Scientist: The target is a VbhA family antitoxin from Hymenobacter.

Target sequence: MACSLFTPIPDELPAAERAARRKRQRHAEWGIAVARLGGTEPCRAIVQELQRYIDGEVSLQQLAGQDELPRPSARVLEATRQREEFSR

Starting binder: SLKKMLKRFEELMEEFLKDPGSTSEEMIEKAKSPQEYAENMILSGFKKRNEEAIKDTRNALKEGVKKGYSQDQIFKIALIILALLSNN

Colleague: All structures and effects on binding here are a prediction model's estimates, not measurements.

Scientist: Binder F75 rests against target G31, I32, A35, I46 and L50, I81 grazes target P72, and N87 has no steady partner. Are F75I, I81F and N87S, that is F75->I, I81->F and N87->S, likely to make the binder stickier together?

Colleague: Yes, it is predicted to be much stickier, and becomes the reference for further mutations. I75 keeps those contacts except L50, F81 packs against P72, and S87 brushes target R83. The ring may cover the proline better, but no mutation can take sole credit.

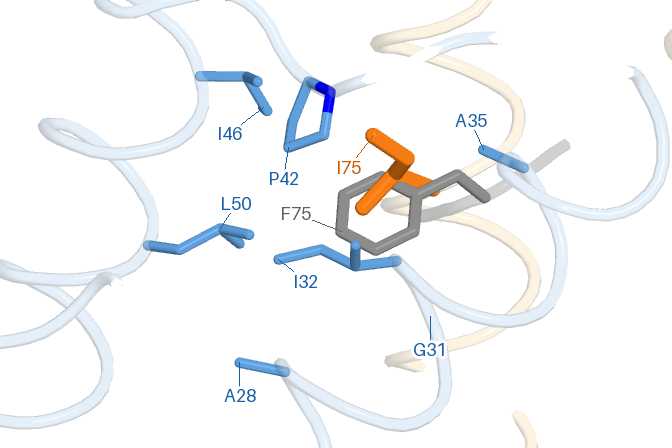
F75->I near target G31, I32, A35, I46 and L50, with the old side chain gray, the new one orange and target residues blue. Dashes in these pictures mark polar contacts in a single prediction; the text counts only contacts that most of the models share.

Scientist: Binder L84 touches target P72, V76 and T80. Does L84->E tend to improve or spoil binding?

Colleague: It improves predicted binding and gives us a new reference. Binder E84 lies against target L60 and P72 and forms a salt bridge with R71. Glutamate probably suits this spot because its carbon stem can pack while its tip pairs with the positive charge.

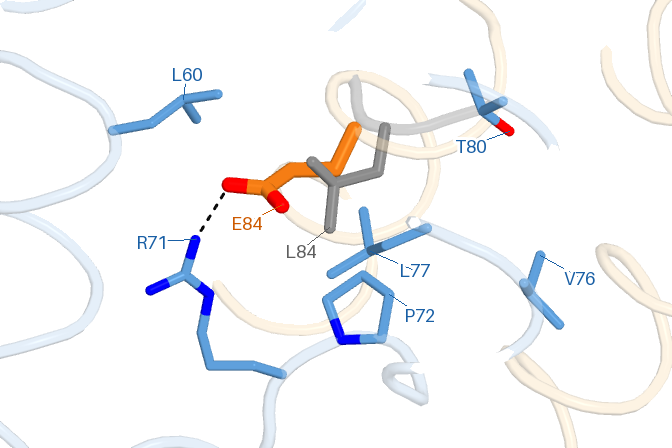
L84->E among target L60, R71, P72 and V76.

Scientist: Binder I42 contacts target W30, A33, V34 and L37, while E84 pairs with target R71. After I42->M and E84->R, how well does it bind?

Colleague: Far less well, the model predicts, and it finds no reliable bound arrangement. Arginine might repel R71, and methionine might fit the hydrophobic patch poorly.

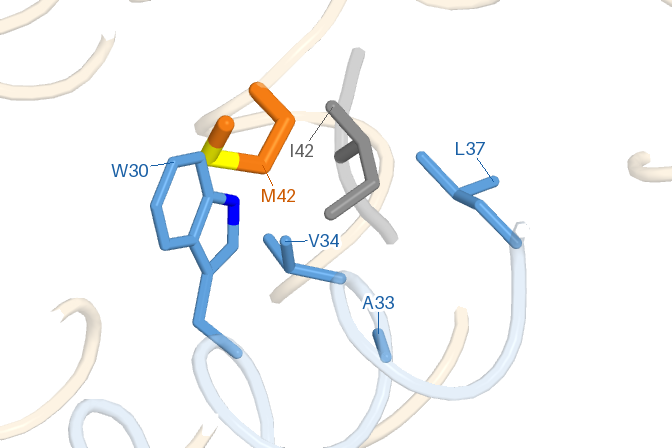
I42->M overlaid on the reference pose, beside target W30, A33, V34 and L37.

Scientist: Binder A38 touches target A33, and Y69 meets target L69 and hydrogen-bonds to the backbone of E68. Is the A38->F, Y69->I variant a stronger binder?

Colleague: No, it is predicted to be much weaker, with no trustworthy placement. Phenylalanine may crowd the target helix, and isoleucine lacks tyrosine's hydrogen-bonding hydroxyl.

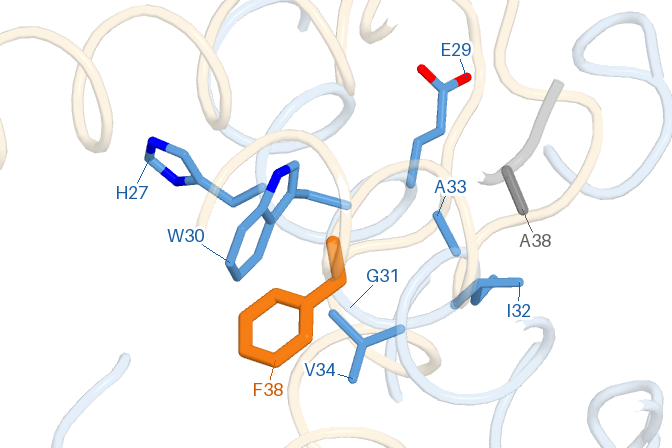
A38->F overlaid on the reference pose, near target W30, A33 and V34.

Scientist: Binder G45 skims target W30, and F81 covers target P70, R71 and P72. Is the G45->V, F81->M variant a poorer binder than the reference?

Colleague: No, it is computed to be about equivalent, so the reference stays. V45 packs against W30, while M81 keeps R71 and P72 but loses P70. A gain and a loss may cancel.

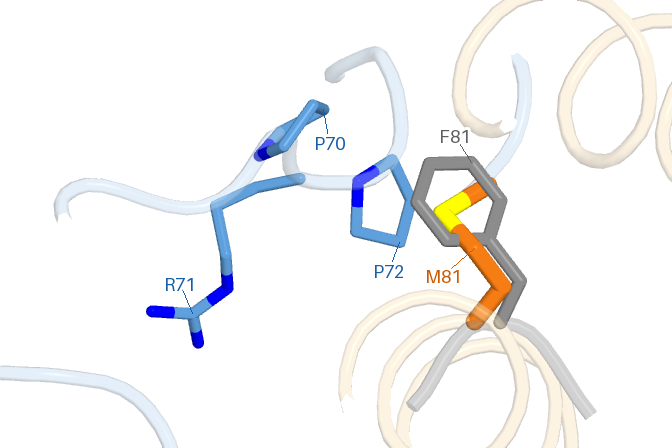
F81->M beside target P70, R71 and P72.

Scientist: Binder I75 contacts target G31, I32, A35 and I46, and S87 just reaches the target's E84. Are I75->M and S87->N likely to make it stickier?

Colleague: Yes, stickier in the prediction, and this becomes the reference. M75 adds target P42 to those contacts, and the restored N87 rests against target E84. Flexible methionine may fill its pocket better, though either mutation could be responsible.

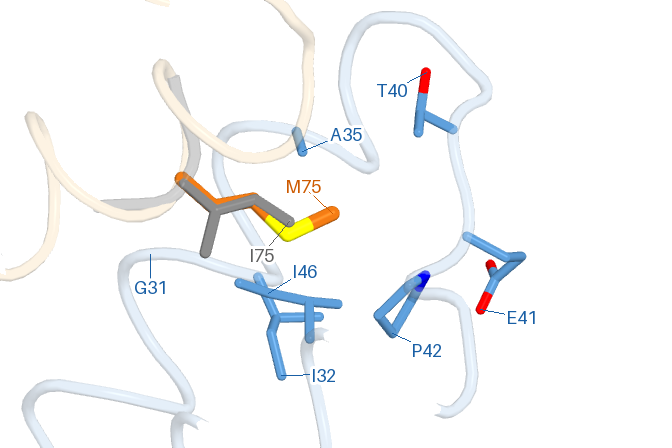
I75->M among target G31, I32, A35, P42 and I46.

Scientist: Binder K4 grazes target L37 and G38, M5 touches target V34 and L37, and I42 sits on the patch from target W30 to L37. Do K4->L, M5->L and I42->W improve or spoil binding?

Colleague: They are predicted to spoil it badly. L4 has no stable contact, L5 adds G38, and W42 retains only V34, losing the backbone hydrogen bond to W30. Binder F9 and L12 also lose contacts, suggesting that tryptophan is too bulky for this cluster.

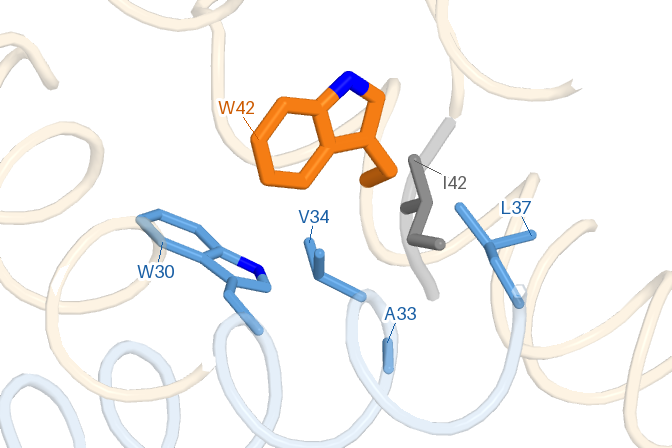
I42->W beside target W30, A33, V34 and L37.

Scientist: Binder E84 reaches target L60, R71 and P72. After E84->D, how well does it bind?

Colleague: Less well, by prediction. D84 keeps P72 but loses L60 and the R71 salt bridge, and neighbouring binder L85 loses target P72 and V76. The charge is unchanged, so the shorter reach is the likely problem.

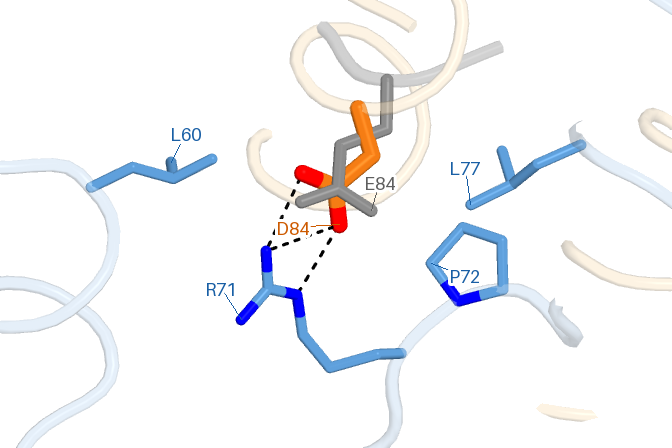
E84->D near target L60, R71 and P72.

Scientist: Binder L12 lies against target L37, while D56 touches target V76 and hydrogen-bonds to the backbone of S73. Is the L12->S, D56->E variant stronger?

Colleague: No, it is modelled as much weaker. E56 keeps its contacts, adding target P72 and another hydrogen bond to S73, but S12 loses L37. Lost hydrophobic packing may outweigh those gains, though the two effects aren't separated.

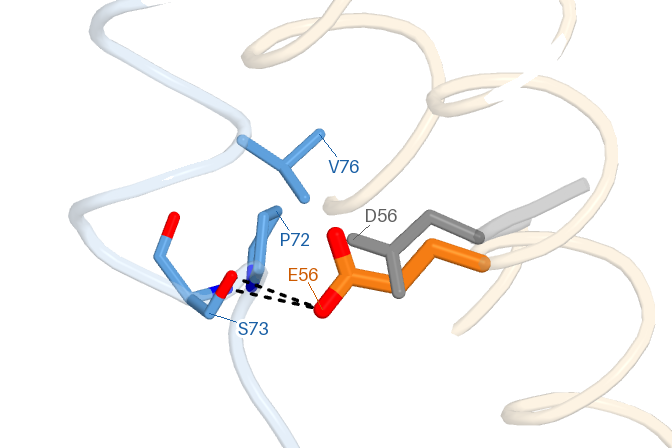
D56->E beside target P72, S73 and V76.

Scientist: With binder D56 again on target S73 and V76, is the D56->H variant poorer than the reference?

Colleague: No, predicted binding is about the same, and the reference is kept. H56 holds V76 but drops the S73 hydrogen bond, while binder N50 gains one to target E84. The S73 bond seems dispensable, or is compensated for.

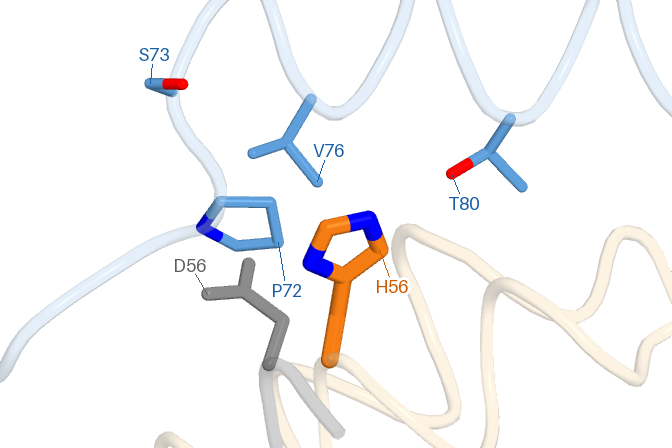
D56->H near target P72, S73, V76 and T80.

Scientist: Binder L61 brushes target V34, Q71 hydrogen-bonds to target T40, and N87 touches target E84. Are L61->R, Q71->Y and N87->F likely to make it stickier?

Colleague: No, it is expected to be far less sticky, and its docking is uncertain. A charge near hydrophobic V34 could hurt, as could either large ring replacing an amide.

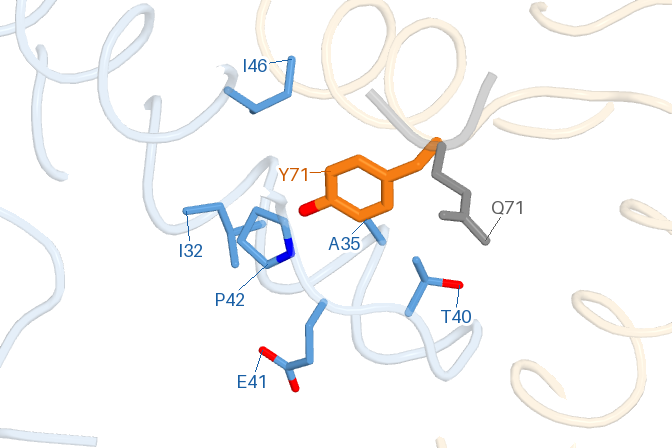
Q71->Y near target A35, T40, E41 and P42.

Scientist: Binder Y37 lightly touches target A2 and R36. Does Y37->I tend to improve or spoil binding?

Colleague: It spoils predicted binding. I37 has no lasting target contact, but tyrosine makes so little that the contacts don't really explain the drop.

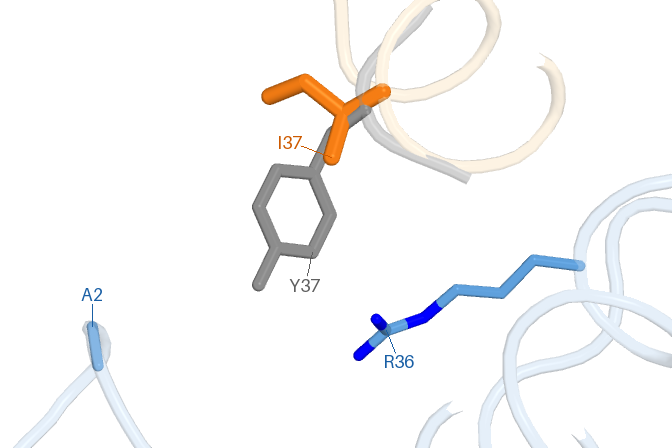
Y37->I near target A2 and R36.

Scientist: Binder R8 leans on target L37, and A83 sits against target H27 and L60. After R8->K and A83->R, how well does it bind?

Colleague: Much less well in the model, which cannot place it convincingly. R8->K is conservative, so I suspect arginine overfills alanine's space, although neither mutation appears alone.

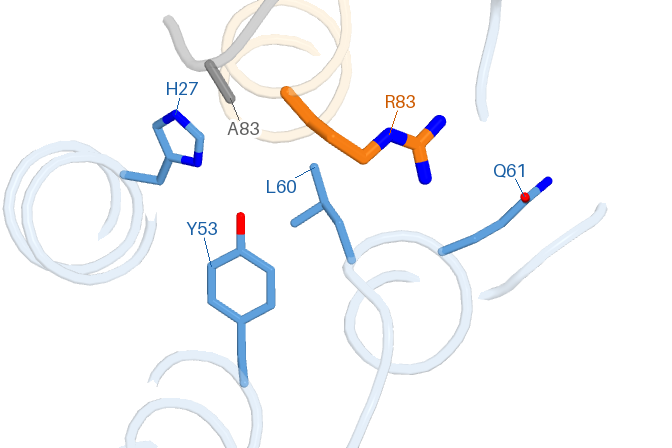
A83->R among target H27, Y53, L60 and Q61.

Scientist: Binder E39 grazes target L37. K76 forms salt bridges with target E49 and D67 and touches I46, L63 and L69, while binder F81 covers target P70 to P72. Is the E39->L, K76->I, F81->E variant stronger?

Colleague: No, it is predicted to be far weaker, without a dependable binding position. Isoleucine cannot make those salt bridges, and glutamate is probably a poor substitute for a ring against prolines.

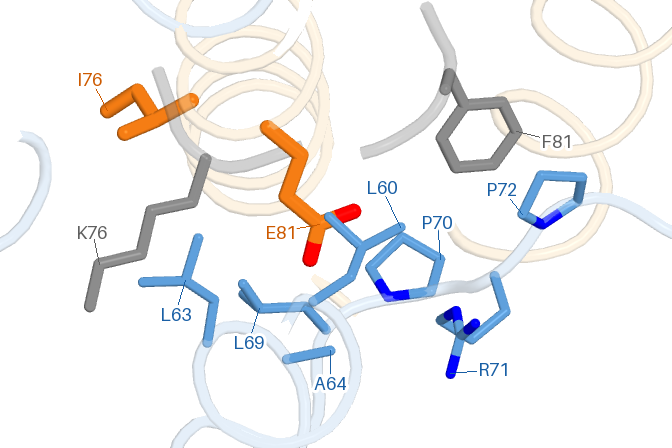
K76->I and F81->E overlaid on the reference pose, near target L63, L69, P70, R71 and P72.

Scientist: Binder Y69 engages target L69 and the E68 backbone, and binder E84 meets target L60, R71 and P72. Is the Y69->M, E84->Y variant poorer than the reference?

Colleague: Yes, far poorer by prediction. M69 touches target L69 and P70, and Y84 touches target L60, P72 and L77. That packing apparently cannot replace the lost hydrogen bond and salt bridge, along with the contacts binder L85 gives up.

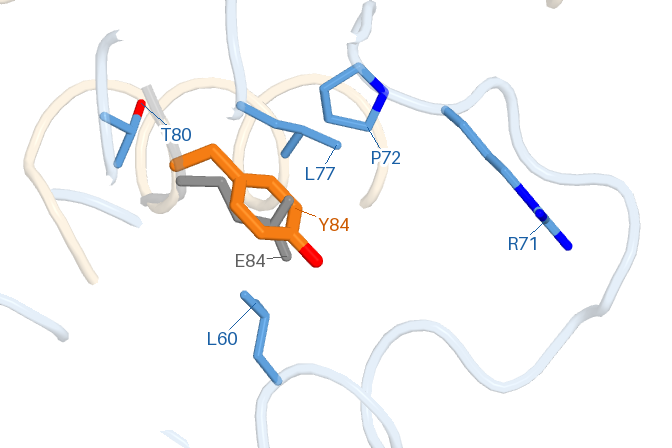
E84->Y among target L60, R71, P72 and L77.

Scientist: Binder Q73 rests on target L69, and E84 spans target L60, R71 and P72. Are Q73->R and E84->D likely to make it stickier?

Colleague: No, it is computed to be much less sticky. R73 keeps L69 and hydrogen-bonds to the target's D67 backbone, while binder Y69 loses its bond to target E68. D84 does pair with R71 here but again misses L60, so the salt bridge alone seems insufficient.

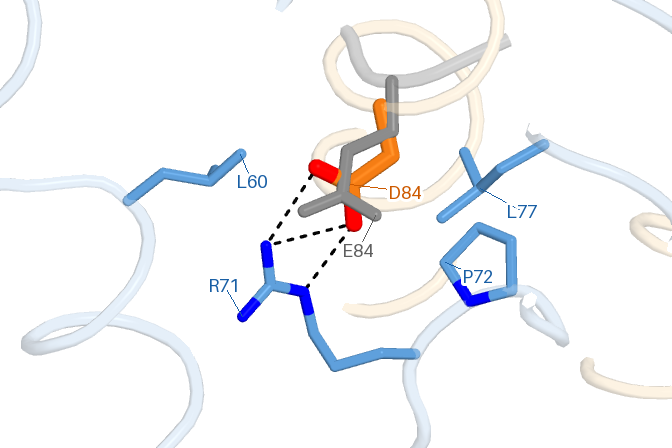
E84->D beside target L60, R71, P72 and L77.

Scientist: Binder E29 and S86 have no regular target partners, while F81 lies along target P70 to P72. Do E29->D, F81->Y and S86->T improve or spoil binding?

Colleague: They are expected to spoil it. D29 stays out of contact, Y81 adds a hydrogen bond to the target's R71 backbone, and T86 brushes target H27. The cost may lie elsewhere: binder I42 loses packing with target W30, and binder K48 nears the similarly charged target R26.

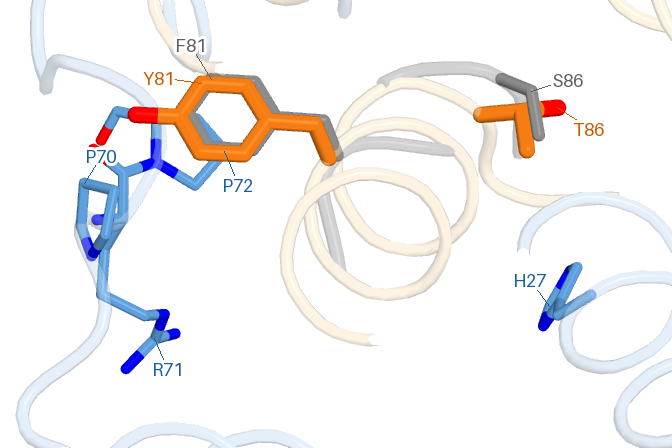
F81->Y and S86->T near target H27, P70, R71 and P72.

Scientist: Binder R8 lies against target L37. After R8->D, how well does it bind?

Colleague: Less well, according to the model. D8 still touches L37, but binder E52 loses its salt bridge to target R75, and binder L82 and N88 lose target H27. The local contacts offer no clear explanation.

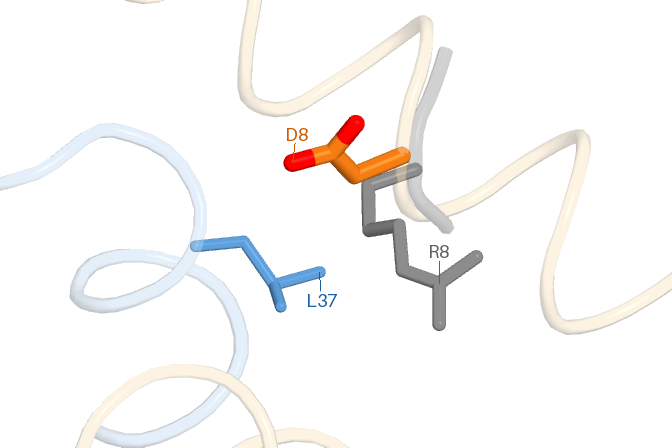
R8->D beside target L37.

Scientist: Binder A38 sits against target A33 and R36. Is the A38->Y variant stronger?

Colleague: No, it is predicted to be weaker. Y38 touches the same residues, while binder E52 and N88 lose their bonds to target R75 and H27. A large ring here may shift the binder, which would also fit the variant containing A38->F.

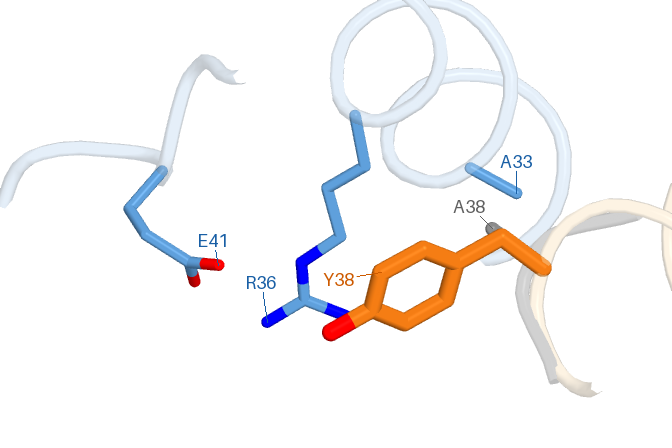
A38->Y near target A33, R36 and E41.

Scientist: Which design comes out best overall?

Colleague: The reference carrying F75->M, I81->F and L84->E relative to the start. It is predicted to bind far better than the starting binder, with a confidently modelled interface.

Its sequence: SLKKMLKRFEELMEEFLKDPGSTSEEMIEKAKSPQEYAENMILSGFKKRNEEAIKDTRNALKEGVKKGYSQDQIMKIALIFLAELSNN

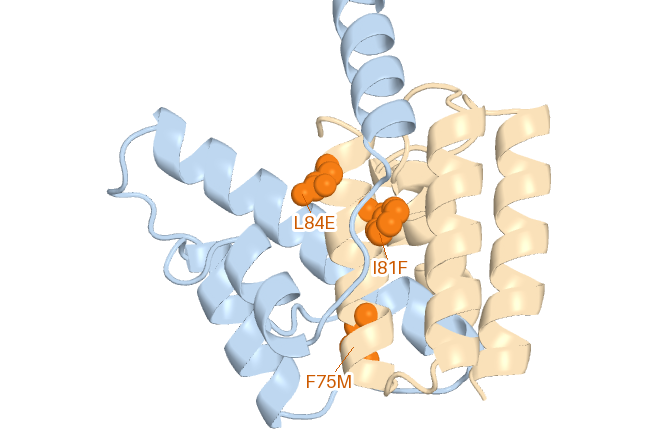
The whole final complex, with the target pale blue, the binder pale orange and side chains that differ from the start as orange spheres.

Scientist: What does this target want from a binder?

Colleague: The predictions favor hydrophobic cover for target W30, A33, V34 and L37, supplied by binder M5, F9 and L12 on the first helix and I42 on the third, with a small alanine at 38.

Along the binder's fifth helix, they favor flexible M75 near target I32 and P42, positive K76 between target E49 and D67, aromatic F81 against target P70 to P72, and small A83 beside target H27. The clearest single preference is glutamate at binder 84, long enough to touch target L60 while pairing with R71.

They disfavor bulk at binder 38, aspartate at 8 or 84, and isoleucine in place of Y37. Large residues at binder 42 or 83, a small polar one at 12 and loss of the charge at 76 also look risky, though that evidence comes from combined mutations.